# Exploring an antibody interface on a DUF6378 protein

The target was a DUF6378 domain-containing protein, named for a domain of unknown function. Its binding site was a mostly helical surface mixing polar, charged and aromatic side chains.

Target sequence: MEVKEILEQREQTHGTFEEQSSISQTLKHTLGKYSYKLTPQQREAMQMIMHKQARILAGDPNVKDHWVDIAGYATLVAKELKE

The starting antibody Fv: VH: QVQLVQSGAEVKKPGASVKVSCKASGYTFGFYSISWVRQAPGQGLEWMGVIIGPLNTNYAQKLQGRVTMTTDTSTSTAYMELRSLRSDDTAVYYCARYDWGYLDVWGQGTTVTVSS VL: DIQMTQSPSSLSASVGDRVTITCRASEDILKALSWYQQKPGKAPKLLIYAADRLHTGVPSRFSGSGSGTDFTLTISSLQPEDFATYYCQQGDLDTTFGQGTKLEIK

Computed backbone of the complex, before any changes:
């Protein structure tokens, strides 16, 4: 399998780096005014969730791992919030 | 270690252009935006703009039409170009990493002198 | 455009003093406010983000407070290394700095 074919497959599932970074950073800037409510761990999880949303929107939304990863980051935060 | 390393000092004549580079290391370049801030001698900090992602920029109104901010993701480098230079563009130019509304890492600064 | 107005523009104080610098935004910015310290010939350094959170490595004598339009930076016991210029910054898409407060030794 050629390296070119592997890179094209990755772009289909993830989108280009330009698209991903532009989408995720635009989301982060939009939400930034309210970020004071978040702990450092919550900020990191939200950032990673937004990166996965960007991959979904820039690439193939049917890639299961993108959705699984979003659930994973949300779960990491939720585990720390027990009462 | 997160670092922003800027290009060296520039001396320009009025009407010329300057392009300052800002090489990032120690983090995933696309996870953060880069802001540009300048400081004229003896003056305060002046925000110039931000490159939010390669396809999205927001410039200070006063500089609209004279400034262009770009990135090269393959080299993790941001660029700021200021055109039609005037003597009052003499300043130290900083790049800084924008994260959630604050500038947590700054470049060392690039002195640009515009002399007639 | 959101304007940020700092007070005072300059201040003389002695080592050990409690120092207060204020910053006013022209509109409600919630807690989207940061403070920076700058020494001559150096890049600014982040002190406080989200109005009241200390950045990593910043001494605990620095504190921030406020929300909405009125914000305060406090140095509880001034040290020799704290003589510098201080800037507030609102951090939305249209970033704006205050004009600065120069803190000098008396």

None of these binders was made or tested, so all structures and binding effects are predictions. Numbering runs sequentially along each chain rather than following an antibody scheme. Binder residues carry a VH or VL label, and unlabelled residues belong to the target. Each variant was compared with the baseline, the best design up to that point.

## 1. VL positions 29 and 92

Mutating VL Ile29 to Tyr and VL Asp92 to Asn was predicted to impair binding. These CDR-L1 and CDR-L3 positions only grazed the target's Lys33, before and after. Removing a negative charge near a lysine may have hurt, and VL Tyr49 stopped packing on Arg43, but the contacts offered no clear explanation.

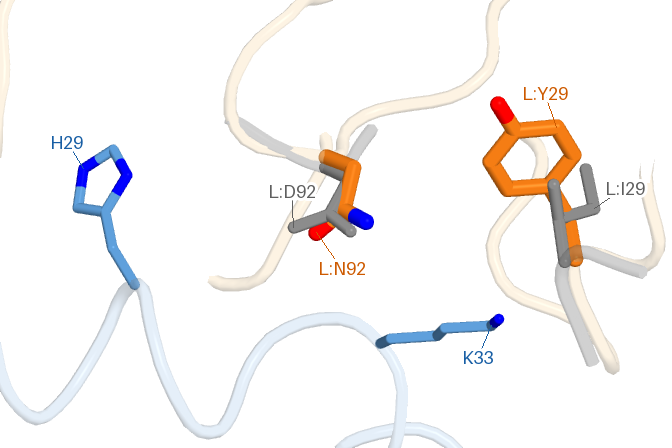
VL Ile29 to Tyr and VL Asp92 to Asn near His29 and Lys33, with old side chains gray, new ones orange and target residues blue. These views use one predicted model apiece and draw its polar contacts as dashes; only those that persist from model to model count as bonds in the text.

## 2. VH positions 54 and 102

VH Pro54 to Ala, together with VH Tyr102 to Trp, came out ahead in the prediction and became the baseline. In CDR-H2, alanine kept proline's packing on Glu18 and added a backbone hydrogen bond to Ser21, perhaps because it has the backbone NH that proline lacks. VH Leu55 and the framework residue VH Thr73 also engaged Glu18.

In CDR-H3, tryptophan packed on Arg43, which tyrosine had hardly reached. Broad aromatic rings suit arginine's flat, charged tip, so either mutation could have contributed.

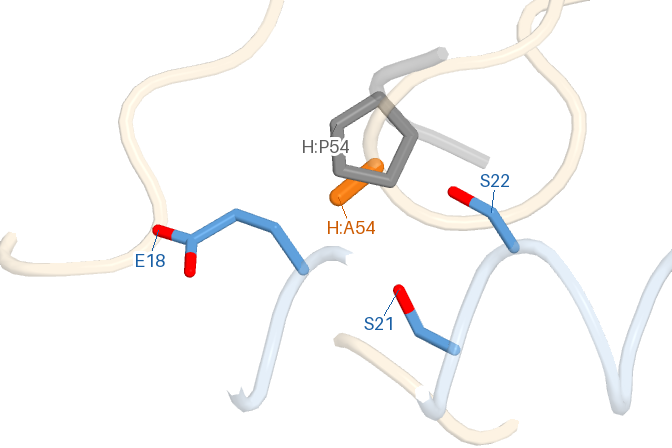
VH Pro54 to Ala beside Glu18, Ser21 and Ser22.

## 3. VH position 50 and VL position 50

The variant with VH Val50 to Arg and VL Ala50 to Lys was predicted to bind much more weakly. The original CDR-H2 and CDR-L2 residues had rested against His29 and Tyr36, respectively. No reliable model of the new complex emerged, leaving the cause uncertain, though added positive charge plausibly suited this lysine- and arginine-bearing surface poorly.

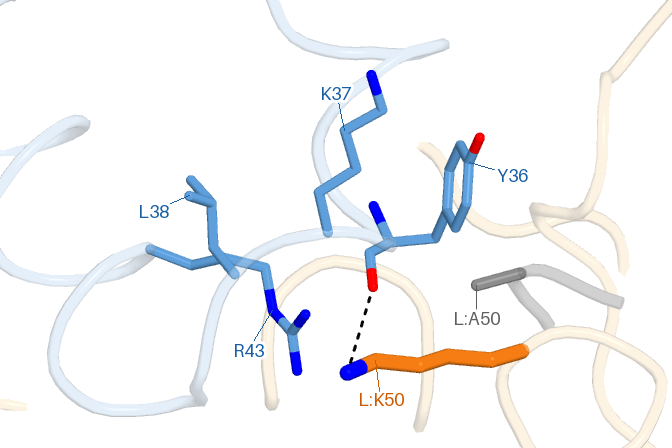
VL Ala50 to Lys with Tyr36, Lys37, Leu38 and Arg43.

## 4. VH positions 30 and 100

Combining VH Gly30 to Thr with VH Trp100 to Glu was computed to be highly unfavorable. The CDR-H3 tryptophan had lain across Lys28, Ser35, Arg43, Gln47 and Met50, while the CDR-H1 glycine made only glancing contact around Ser21. Glutamate could hardly replace such broad packing, even with positive charges nearby. Again the complex could not be modelled with confidence, so this remained an inference.

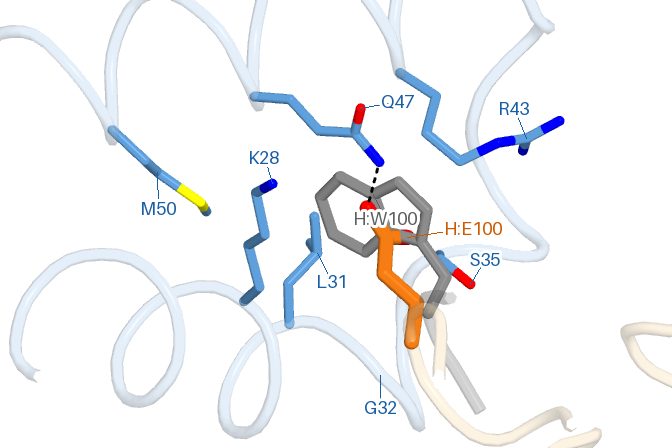
VH Trp100 to Glu among Lys28, Ser35, Arg43, Gln47 and Met50.

## 5. VL positions 29 and 93

VL Ile29 to Gly plus VL Leu93 to Asp came out behind in the prediction. Glycine, like isoleucine, merely brushed Lys33, and the CDR-L3 aspartate gave up leucine's packing on His29. Further away, VH Phe31 left Met48, and VH Asp99 switched its salt bridge from Lys28 to Arg43. A more flexible CDR-L1 or the new charge may have unsettled the wider interface.

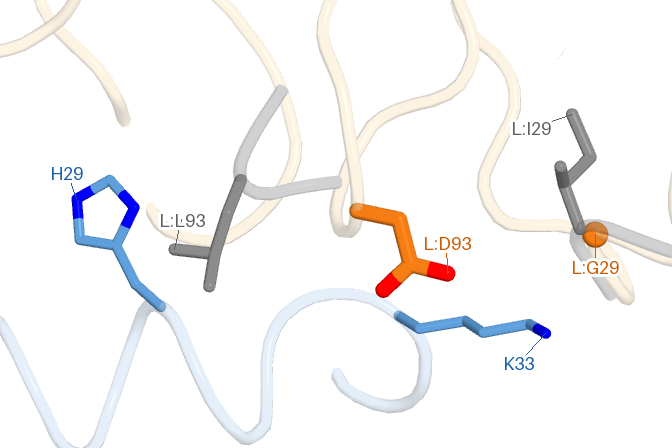
VL Ile29 to Gly and VL Leu93 to Asp near His29 and Lys33.

## 6. VH position 55 and VL position 49

A large predicted loss of binding followed VH Leu55 to Ser and VL Tyr49 to Trp. Leucine had packed on Glu18 and Ser22 and made a backbone hydrogen bond to Ser22, whereas the small serine scarcely touched the target. In the VL framework, tryptophan packed on Arg43 but lost tyrosine's hydrogen bond to it. A new salt bridge from VL Asp92 to Lys33 apparently could not compensate.

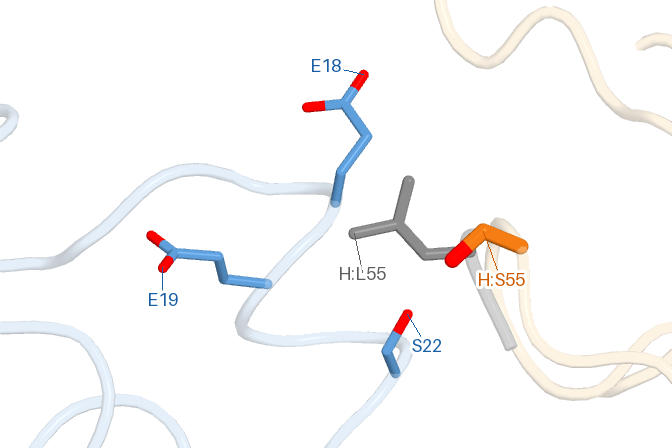
VH Leu55 to Ser beside Glu18, Glu19 and Ser22.

## 7. VH position 31 and VL position 53

With VH Phe31 to Gln and VL Arg53 to Ile, the antibody was predicted to bind more weakly. The polar glutamine kept a backbone hydrogen bond to Gln25 but lost the one to Lys28, along with the ring's packing on Met48 and His51. In CDR-L2, isoleucine escaped arginine's like-charge approach to Arg43, but its nonpolar side chain could not replace the hydrogen bonds to the backbone of Tyr36 and Leu38.

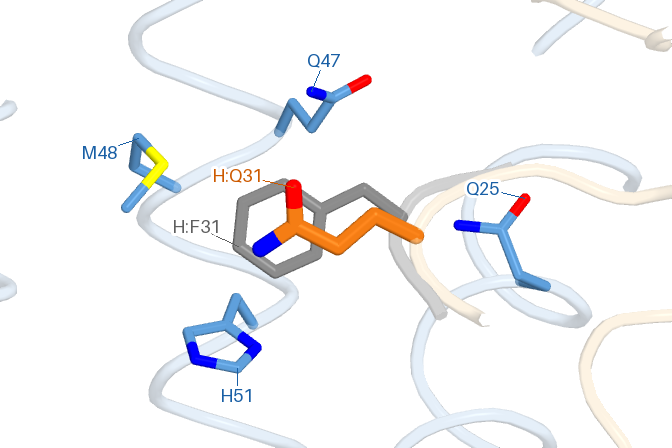
VH Phe31 to Gln with Gln25, Gln47, Met48 and His51.

## 8. VH positions 31 and 54

VH Phe31 to Leu, paired with VH Ala54 to His, fell far behind in the prediction. Leucine preserved the backbone bonds and the His51 contact but missed Met48, suggesting that hydrophobicity alone was not enough. Histidine packed on Glu18 and Ser21 and hydrogen-bonded to Ser21, yet its neighbor VH Leu55 lost the backbone bond to Ser22. The larger residue may have displaced CDR-H2.

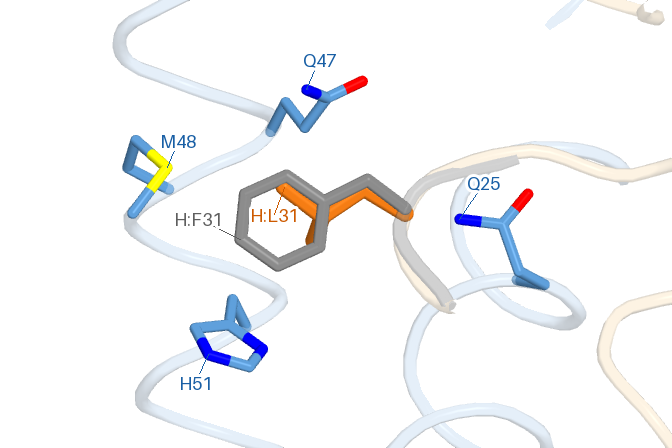
VH Phe31 to Leu with Gln25, Gln47, Met48 and His51.

## 9. VH positions 30 and 31

Changing VH Gly30 to Phe and VH Phe31 to Val was predicted to impair binding severely. The ring, now one position earlier, packed on Phe17, Ser21 and His51, while VH Thr73 lost its hold on Phe17. Valine touched Gln47 instead of Met48 and His51, and dropped the backbone bond to Lys28. The ring's exact placement seemed to matter more than its presence in the loop.

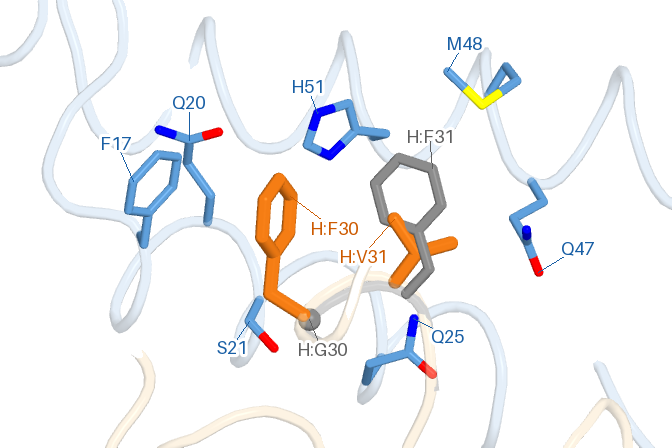
VH Gly30 to Phe and VH Phe31 to Val near Phe17, Ser21, Gln47, Met48 and His51.

## 10. VH position 52 and VL position 53

VH Ile52 to Leu and VL Arg53 to Lys were together predicted to improve binding, and both entered the baseline. Leucine covered the same Gln25, Thr26 and His29 as isoleucine, while VH Tyr98 replaced VH Ser33 in hydrogen-bonding to His29. Lysine packed on Tyr36, giving up arginine's bonds to the target backbone but also its close approach to Arg43. Unlike isoleucine, it remained long and polar.

VL Asp92 also gained a salt bridge to Lys33. Reduced repulsion and these neighboring adjustments could all have helped.

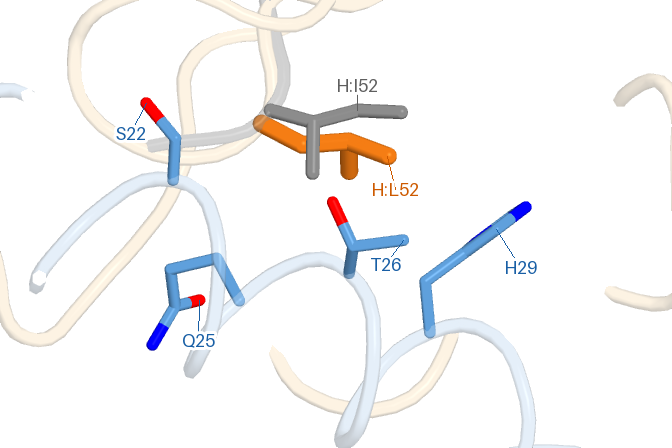
VH Ile52 to Leu against Ser22, Gln25, Thr26 and His29.

## 11. VH position 32 and VL position 50

VH Tyr32 to Phe with VL Ala50 to Phe left predicted binding essentially unchanged, and neither was kept. Either ring at VH position 32 only skimmed Gln25 and Lys28. The new VL ring extended alanine's Tyr36 contact to Ser35 and Arg43, but VL Tyr49 lost its hydrogen bond to Arg43 and VL Lys53 its packing on Tyr36. There seemed to be room for bulk here, with gains and losses cancelling.

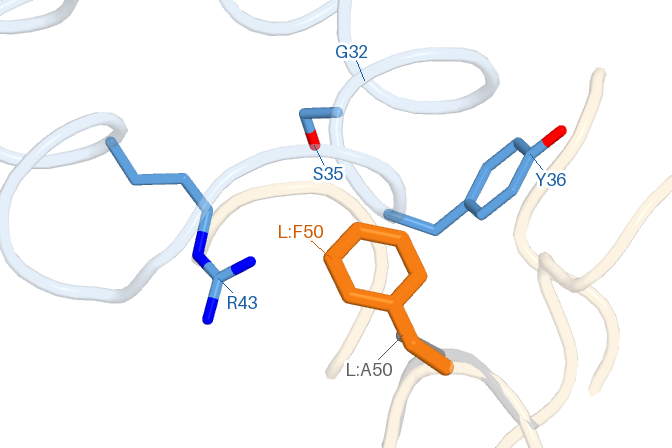
VL Ala50 to Phe beside Gly32, Ser35, Tyr36 and Arg43.

## 12. VH positions 33 and 56

The prediction put VH Ser33 to Met plus VH Asn56 to Arg far behind. Methionine traded serine's hydrogen bond to Gln25 for packing on Gln25 and His29, and arginine lost asparagine's hydrogen bond to Thr26. The backbone bonds from VH Ala54 and VH Leu55 to Ser21 and Ser22 disappeared too. The longer side chains may have pushed CDR-H2 out of position on this polar stretch of helix.

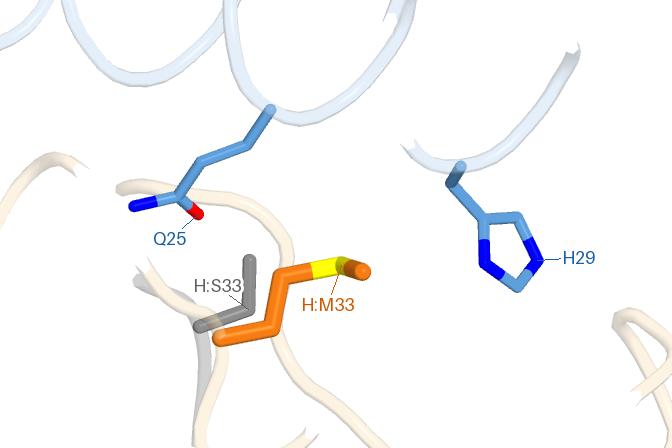
VH Ser33 to Met beside Gln25 and His29.

## 13. VH position 99 and VL position 28

VH Asp99 to Gln and VL Asp28 to Trp were computed to be unfavorable as a pair. In CDR-H3, neutral glutamine could not sustain the salt bridge to Lys28. In CDR-L1, tryptophan lost a backbone hydrogen bond to Lys33 and added no real packing. Both mutations removed negative charge near a target lysine, a likely reason for the decline.

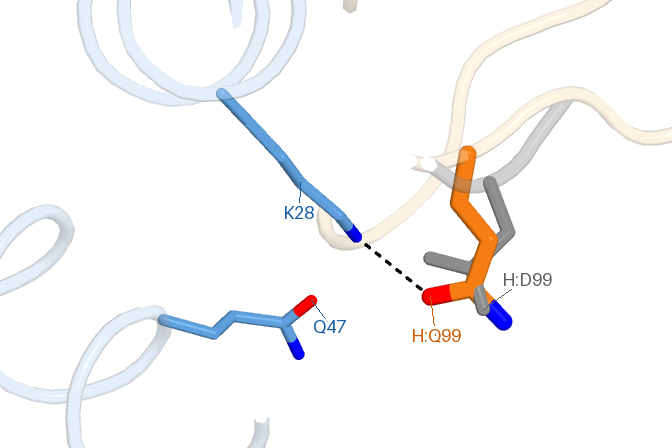
VH Asp99 to Gln near Lys28 and Gln47.

## 14. VH position 101 and VL position 93

The variant carrying VH Gly101 to Thr and VL Leu93 to Ser was predicted to bind more tightly and became the baseline. Threonine gave CDR-H3 a new contact with Gly32, where the absence of a side chain leaves room to approach the helix. VH Ser33 also gained a backbone hydrogen bond to Gln25. The VL serine made no lasting contact, but leucine had by then only grazed His29, so little was probably lost.

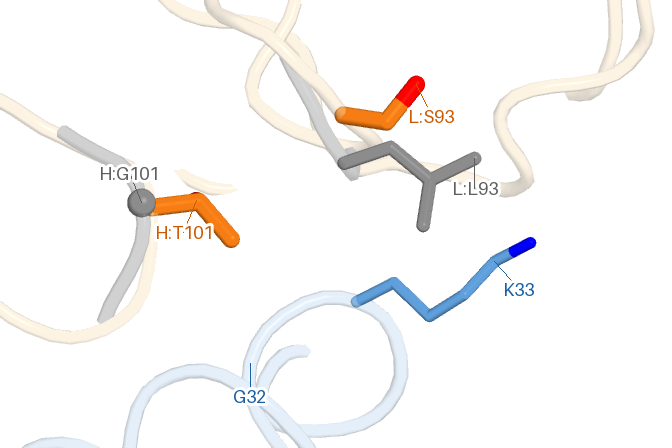
VH Gly101 to Thr and VL Leu93 to Ser near Gly32 and Lys33.

## 15. VH positions 52 and 56

VH Leu52 to Val alongside VH Asn56 to Thr was predicted to impair binding. Valine still packed on Gln25 and His29, and added contact with Thr26 and a backbone bond to Ser22. Threonine, like arginine earlier, lost asparagine's hydrogen bond to Thr26, suggesting that this bond needed the right reach. Hydrogen bonds from VH Tyr98 to His29 and from the VH Phe31 backbone to Lys28 also vanished.

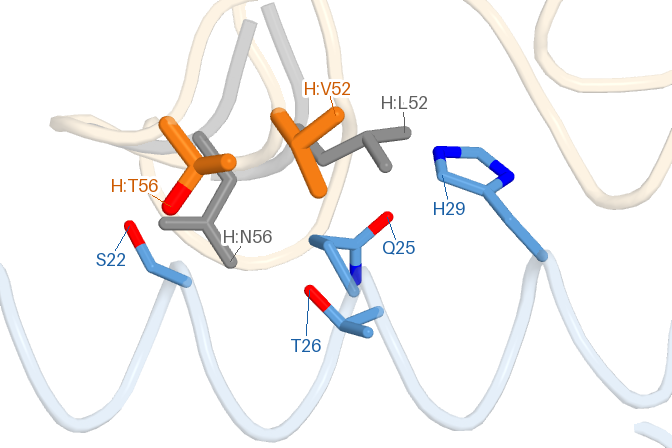
VH Leu52 to Val and VH Asn56 to Thr along Ser22, Gln25, Thr26 and His29.

## What this target wants

Variant 14 was the best design overall, with a confidently modelled interface and much stronger predicted binding than the start. It carried VH Ile52 to Leu, Pro54 to Ala, Gly101 to Thr and Tyr102 to Trp, plus VL Arg53 to Lys and Leu93 to Ser.

Its sequence: VH: QVQLVQSGAEVKKPGASVKVSCKASGYTFGFYSISWVRQAPGQGLEWMGVILGALNTNYAQKLQGRVTMTTDTSTSTAYMELRSLRSDDTAVYYCARYDWTWLDVWGQGTTVTVSS VL: DIQMTQSPSSLSASVGDRVTITCRASEDILKALSWYQQKPGKAPKLLIYAADKLHTGVPSRFSGSGSGTDFTLTISSLQPEDFATYYCQQGDSDTTFGQGTKLEIK

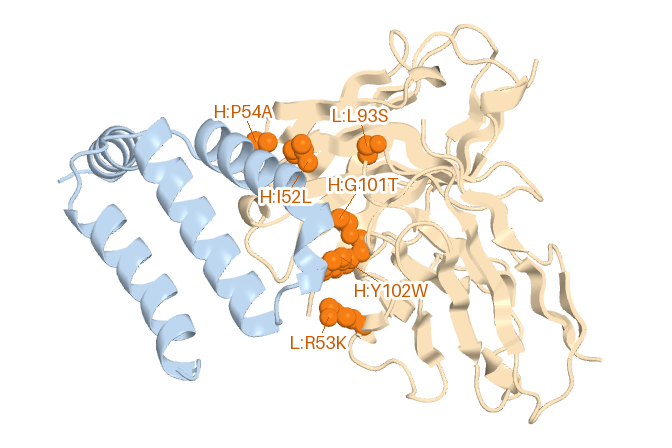
The final complex, with the target pale blue, the binder pale orange and side chains that differ from the start as orange spheres.

Because mutations came in pairs, individual preferences remain inferences. The predictions favored aromatic anchors: VH Phe31 on Met48 and His51, VH Trp100 between Lys28 and Met50, and VH Trp102 and VL Tyr49 at Arg43. From Glu18 to His29, they favored a close fit, with small VH Ala54, hydrophobic VH Leu52 and Leu55, and hydrogen bonds from VH Ser33, Asn56 and Tyr98.

The predictions also favored acidic partners for the target's lysines, VH Asp99 for Lys28 and VL Asp92 for Lys33. Compact VH Thr101 suited Gly32, while VL Leu30 and Lys53 packed on Tyr36. They argued against replacing the aromatic anchors, enlarging VH positions 30, 33 or 54, removing those acids, or adding positive charge at position 50 of both chains.